# Nanobody edits against an SCP2 domain-containing protein

The target is an SCP2 domain-containing protein from Alcaligenaceae.

Target sequence: MIDMLWRETLMLKVNTDERLVWRGRHLSTSFLLQVDQAEYVIQISAGRIATVKKGPFPIADWVFALRASEAAWLEFLKPLPKPGFHDVMAMLKLKQLKMEGDLYPLMSHLLYFKDVLASVRRCEVAV

Starting nanobody, numbered sequentially along the chain: QVQLVESGGGLVQAGGSLRLSCAASGFIYRIDAMAWYRQAPGKQRELVAAIFRDGKLKYADFVKGRFTISRGNAKNTVYLQMNSLSVEDTAVYYCATVVTDRNDESSMYWGQGTQVTVSS

Predicted structure:
Amino acid sequence: MIDMLWRETLMLKVNTDERLVWRGRHLSTSFLLQVDQAEYVIQISAGRIATVKKGPFPIADWVFALRASEAAWLEFLKPLPKPGFHDVMAMLKLKQLKMEGDLYPLMSHLLYFKDVLASVRRCEVAV
Amino acid sequence: QVQLVESGGGLVQAGGSLRLSCAASGFIYRIDAMAWYRQAPGKQRELVAAIFRDGKLKYADFVKGRFTISRGNAKNTVYLQMNSLSVEDTAVYYCATVVTDRNDESSMYWGQGTQVTVSS
């Protein structure tokens, strides 16, 4: 279930990757990750996933949003995604993902966010 | 808040077995995952095994069927049965949990770790 990946597996993978946490050490932000109608707000504190809260959210209280279908996220999460699904910028270019809000934290730490989102890929063991 | 206490670590000869235990205490609405990690000197902490609320299990590739994660009858307890231990398994082993509150907010807690030393 993709819910388990964003709620539990993300925290389990990201918060123990010392190099990834260090790369995000100056980043504290929040963002919405939407999978079809399911919404998750992810709080990042100094590069660690502090909390993940599942919606619905009557009041929008996040800095930016990444919105895509479950099918798009499932393709992204494959060990070897198809071209155009390998990262969020490729998905944006193909209109498989929408970005909304204040994108400055995302764009200023783009490689960090790419690695955070990819951390939950199923058949890759973190090195 | 939430406290995790590991036990069962120690010194064991290669080929031997150990069973680690972890108990979560404090005010806990719901446990969504419990996991074991390890950290050898000079290496990054790495996931060993996880058990999720729905019963799904996840193991690191290096486990190769030697370790088994399980939950006790008291849902706040997790075990790691470690068999066929080798020197490469020498590390501090940490218990972790992902808990979720009444507002569907999930957060992660860590234990202090327990030393496992495998001698040849």

All structures here are computer models, and each effect on binding is predicted from them rather than measured.

Trial 1. Q: What does D32N, in the binder's CDR1, do to the starting design?
A: It is predicted to be strongly deleterious. Binder D32 forms a salt bridge with target R7 while resting against the like-charged target E8. Asparagine keeps the size and drops the charge, but the variant has no reliable modelled placement, so the loss cannot be traced to a particular contact. The start remains the parent, the design on which the next edit is made.

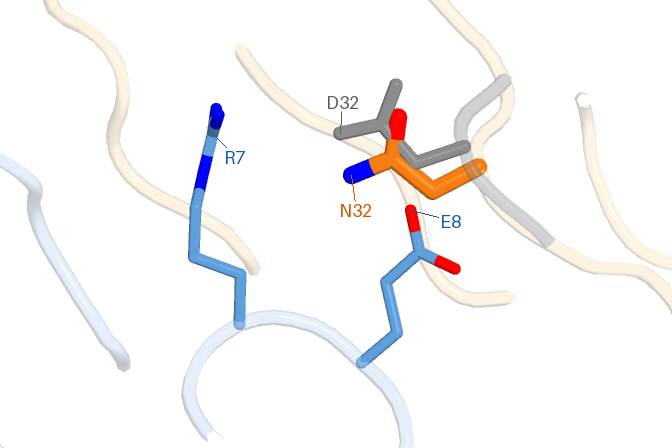
D32N near target R7 and E8, with the old side chain in gray, the new one in orange and target residues in blue. In every panel, a dashed line is a polar contact in that particular model; only those that persist from model to model count as bonds in the text.

Trial 2. Q: How does K56T in CDR2 compare with the parent?
A: It comes out far ahead in the prediction and is carried forward. Binder K56 lies against target M4, which threonine only grazes. The contacts do not explain the gain, though a short, uncharged side chain may be easier to accommodate beside the hydrophobic methionine.

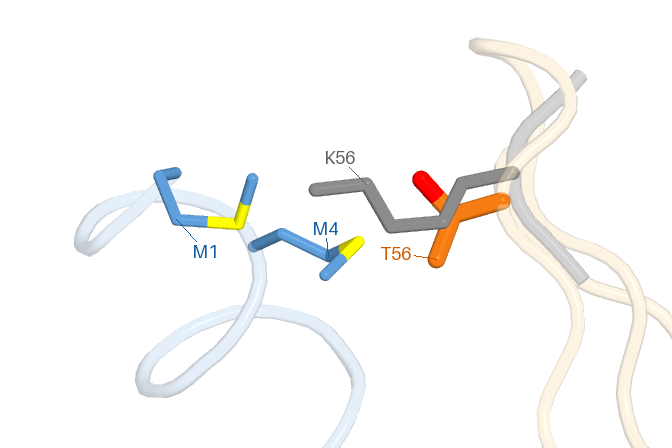
K56T with target M1 and M4.

Trial 3. Q: What follows from D104G in CDR3?
A: The variant is predicted to bind more weakly. Glycine retains the main-chain hydrogen bond with target K54, but the salt bridge and backbone hydrogen bond to target R7 disappear. Elsewhere, binder A33 leaves target E8, binder K58 nears the like-charged target K13, and binder S106 settles against target V52. Losing the charge pair probably matters, and glycine may also loosen the loop.

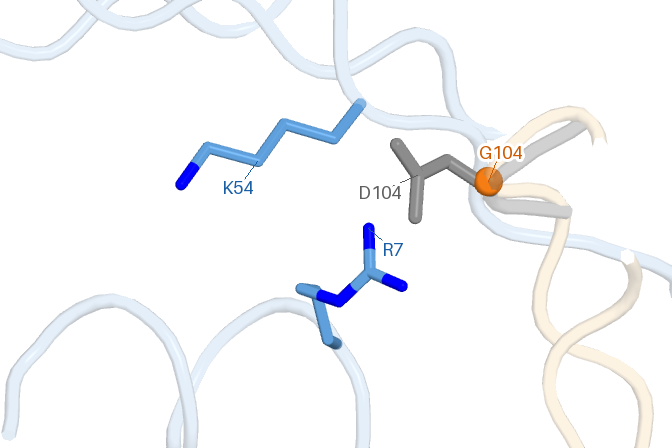
D104G with target R7 and K54.

Trial 4. Q: How does E105W, at the next CDR3 position, fare?
A: It is far inferior by the score. Binder E105 lies across T51 and K53 on a target strand, and tryptophan keeps these contacts while also reaching target Q43. However, binder A33 and V98 lose touch with target E8, and binder D104 loses its backbone hydrogen bond to target R7. The large ring seems to fit only by disturbing the rest of the interface.

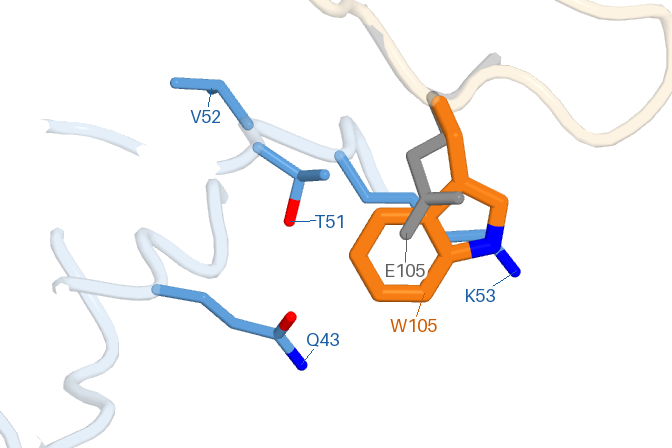
E105W with target Q43, T51, V52 and K53.

Trial 5. Q: What is the effect of S106V in CDR3?
A: A much weaker binder is expected. Binder S106 pairs with target V52 through a hydrogen bond between their backbones, and with valine no convincing complex emerges. Valine branches close to the main chain and may crowd this close approach.

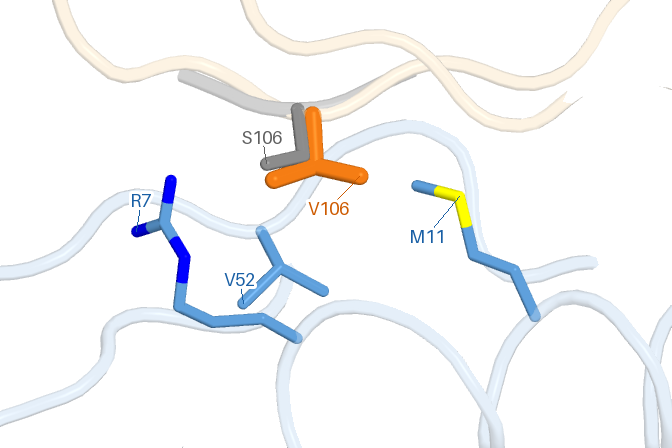
S106V with target R7, M11 and V52.

Trial 6. Q: What happens with M108Y, further along CDR3?
A: The edit is predicted to be highly deleterious. Binder M108 nestles against M11 and L12, a hydrophobic patch on a target helix. The tyrosine variant cannot be placed with confidence, perhaps because a rigid ring cannot follow this surface as flexible methionine does.

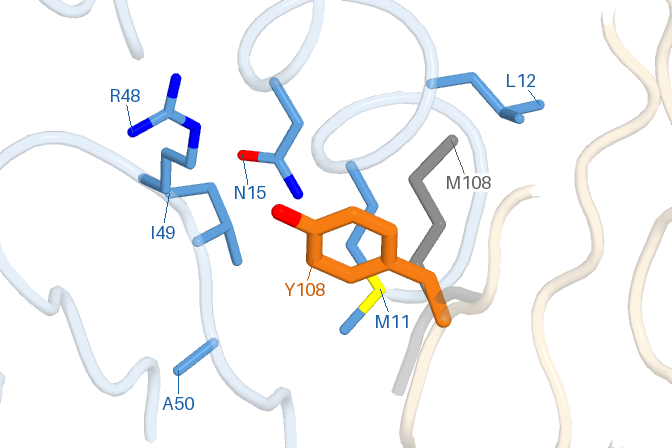
M108Y overlaid on the parent's pose, with target M11, L12, N15, R48, I49 and A50.

Trial 7. Q: Where does V98N, at the base of CDR3, stand against the parent?
A: It falls far behind in the prediction. Binder V98 contacts target E8, M11 and L12, whereas the variant's binding mode is uncertain. A polar amide would likely give up water here without finding enough hydrogen-bond partners in return.

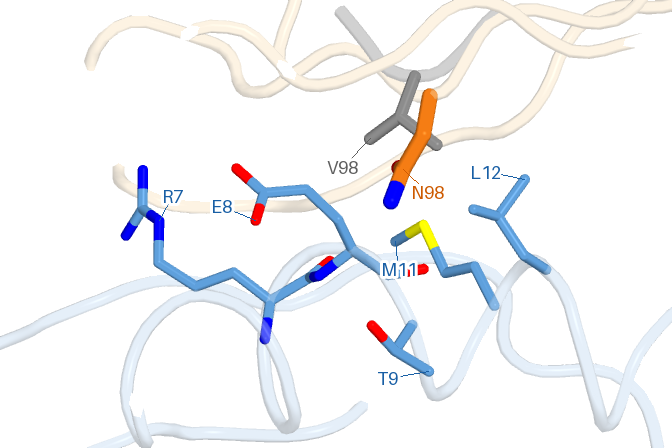
V98N superimposed on the parent's pose, with target R7, E8, T9, M11 and L12.

Trial 8. Q: What does S106I do in CDR3?
A: The variant is predicted to bind much more weakly. No trustworthy complex is modelled, so the fate of serine's backbone bond to target V52 is unknown. Isoleucine, like valine, is branched and lacks a hydroxyl, and either feature could be responsible.

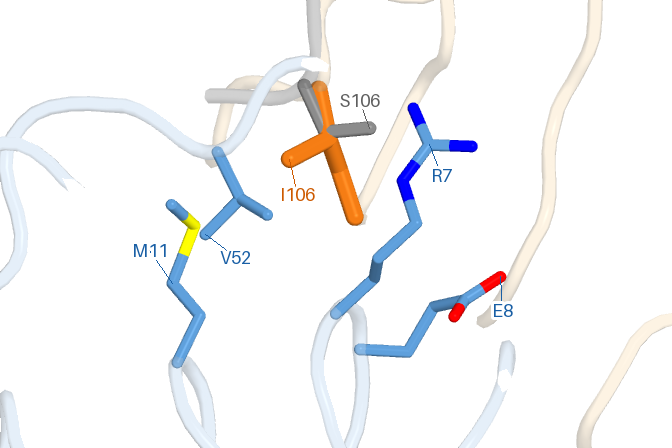
S106I with target R7, E8, M11 and V52.

Trial 9. Q: How does D32N behave on the parent carrying K56T?
A: It is again far inferior by the score, with no dependable placement on the target. In this parent, binder D32 sits against target E8 without the salt bridge to target R7. Breaking that bridge therefore cannot be the general explanation, and the contacts offer no other.

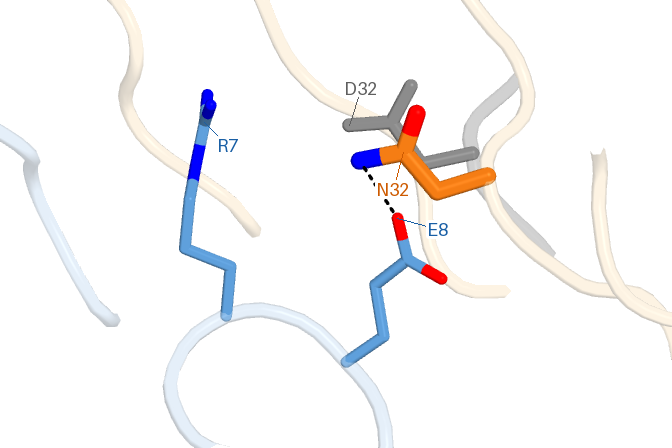
D32N with target R7 and E8.

Trial 10. Q: What comes of K58F in CDR2?
A: The edit is predicted to be beneficial, and the parent becomes K56T/K58F. Binder K58 only brushes target T9, while phenylalanine leans on C123 in the target's C-terminal loop. Binder T56 also gains contact with target V125, and the binder's framework R45 with target T16. The added packing plausibly helps, as may removing a positive charge from the vicinity of target K13.

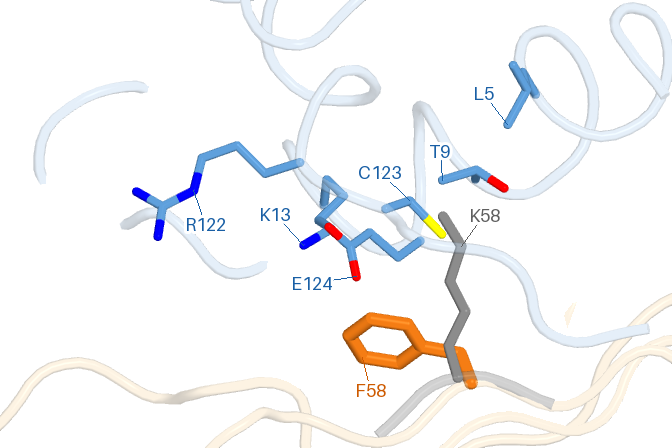
K58F with target L5, T9, K13, R122, C123 and E124.

Trial 11. Q: How does this parent respond to M108V in CDR3?
A: The result is expected to be a much weaker binder. Binder M108 now spans target M11, L12 and N15, and the valine variant finds no reliable bound arrangement. Valine is probably too short, which together with the tyrosine result suggests a need for both reach and flexibility.

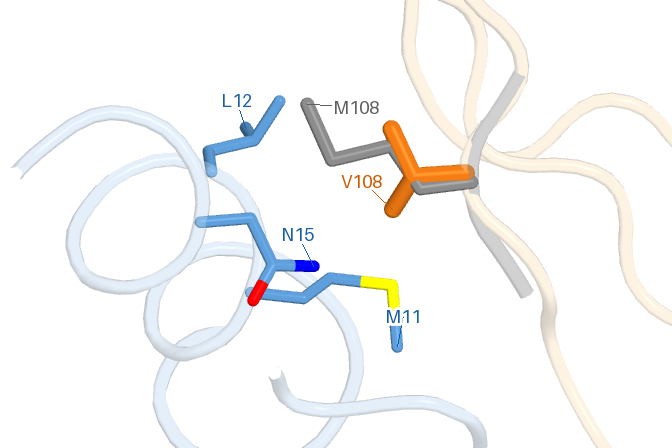
M108V overlaid on the parent's pose, with target M11, L12 and N15.

Trial 12. Q: What does D32N do on the K56T/K58F parent?
A: Here it is predicted to be about neutral, and it is not carried forward. Asparagine stays against target E8 and replaces the like-charge pairing with a hydrogen bond, while binder M108 loses contact with target N15. These changes may offset each other. The contrast with the earlier D32N trials shows how much an edit's outcome can depend on its parent.

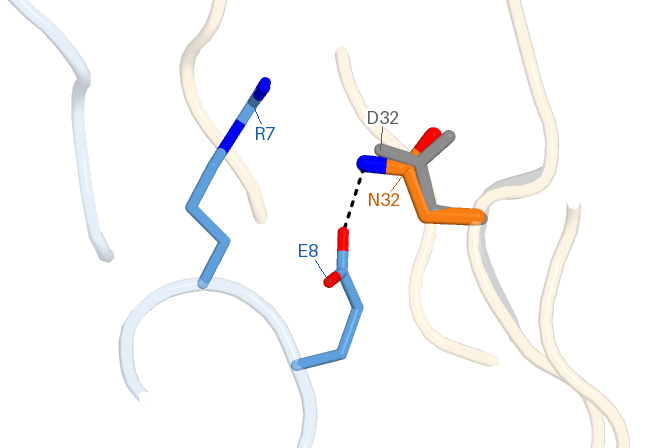
D32N beside target R7 and E8.

Trial 13. Q: And how does S106I fare on the K56T/K58F parent?
A: It comes out far behind in the prediction. Isoleucine keeps the backbone bond with target V52 and presses against target R7, M11 and V52, while binder D104 regains its backbone hydrogen bond to target R7. Yet binder V98 parts from target M11, and binder M108 from target N15. The extra bulk may wedge these neighbours away from the helix, costing more than the new contacts supply.

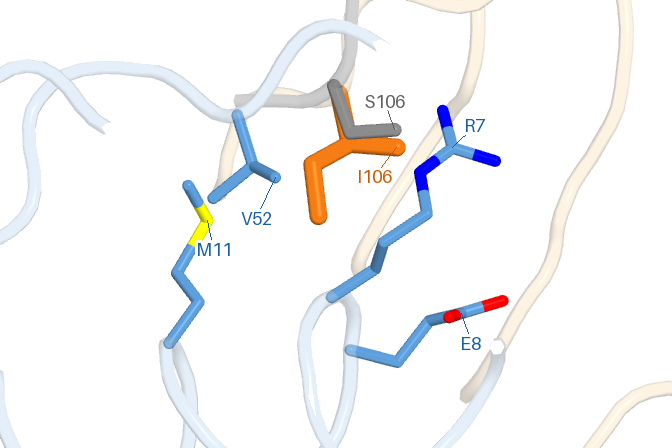
S106I among target R7, E8, M11 and V52.

Trial 14. Q: What is the outcome of A35Y in CDR1?
A: Much weaker binding is predicted. Binder A35 makes only glancing contact with target L12, and the modelling cannot settle on a complex for the tyrosine variant. Binder Y37, F52, V98 and M108 already surround that leucine, so there is probably no room for another ring.

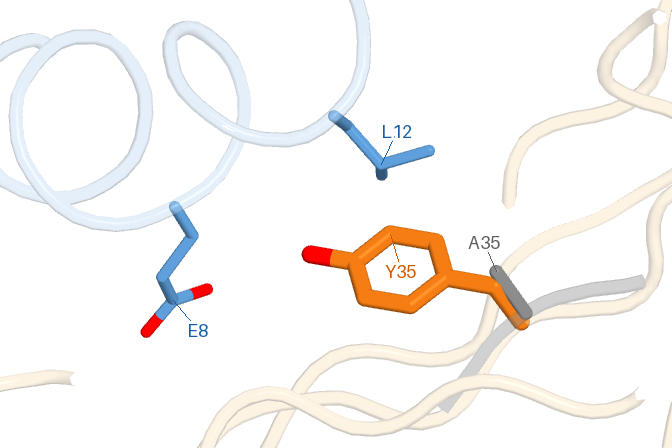
A35Y with target E8 and L12.

Trial 15. Q: How does F52Y in CDR2 compare with the parent?
A: The variant is predicted to bind more tightly and becomes the parent. Tyrosine preserves the ring's contacts with target M4, E8 and L12 and adds a hydrogen bond to target T9. Gaining a polar partner while keeping the aromatic packing appears to outweigh the lost contact between binder M108 and target N15.

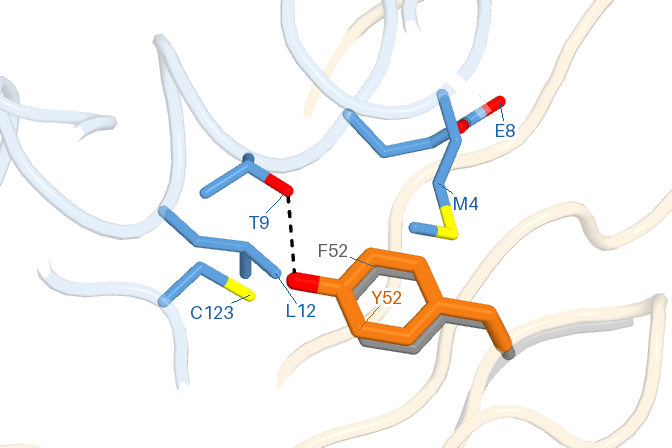
F52Y with target M4, E8, T9, L12 and C123.

Trial 16. Q: What does N103Y do in CDR3?
A: It is predicted to be strongly deleterious, so the parent stands. Asparagine and tyrosine alike only skim target K53 and K54, leaving the result unexplained by contacts. An effect on the loop's shape is possible.

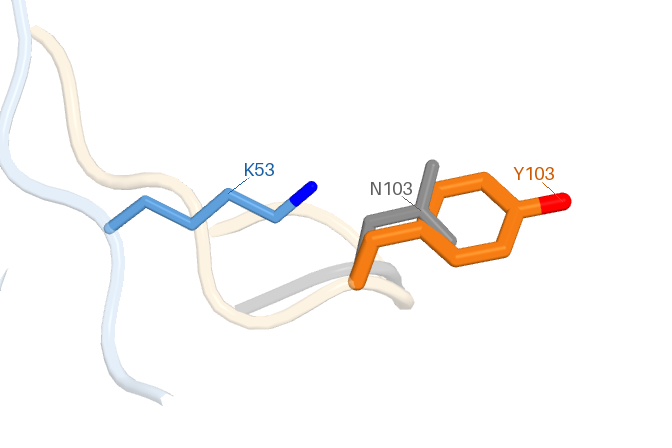
N103Y with target K53.

The best design overall is F52Y/K56T/K58F, which is expected to be a much stronger binder than the start and has a confidently modelled interface.

Final sequence: QVQLVESGGGLVQAGGSLRLSCAASGFIYRIDAMAWYRQAPGKQRELVAAIYRDGTLFYADFVKGRFTISRGNAKNTVYLQMNSLSVEDTAVYYCATVVTDRNDESSMYWGQGTQVTVSS

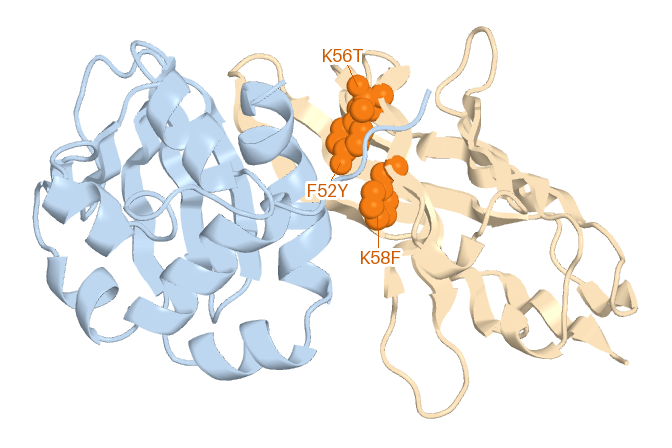
The whole final complex, with the target in pale blue, the binder in pale orange and the F52Y/K56T/K58F side chains as orange spheres.

The predictions favor a binder that covers the target helix from M4 to T16 with well-fitted hydrophobic side chains. On the binder, that means compact V98, long and flexible M108, and aromatic Y52 with its hydrogen bond to target T9. The binder's framework Y37 and W110 also contact this helix, though no trial tests them.

Along the target strand, the predictions favor keeping binder CDR3 intact, with acidic D104 pairing with target R7, small S106, and backbone hydrogen bonds to target V52 and K54. In binder CDR2, they prefer threonine at 56 and phenylalanine at 58 to lysine, although the F58 contact with target C123 is not evident in the final model.

The predictions disfavor large rings at binder positions 35, 103, 105 and 108, branched hydrophobic residues at 106, valine at 108, asparagine at 98 and glycine at 104. Binder D32 is best retained, since asparagine is at most neutral there. New contacts are not enough in these models when they come at the expense of the packing around target E8, M11 and L12.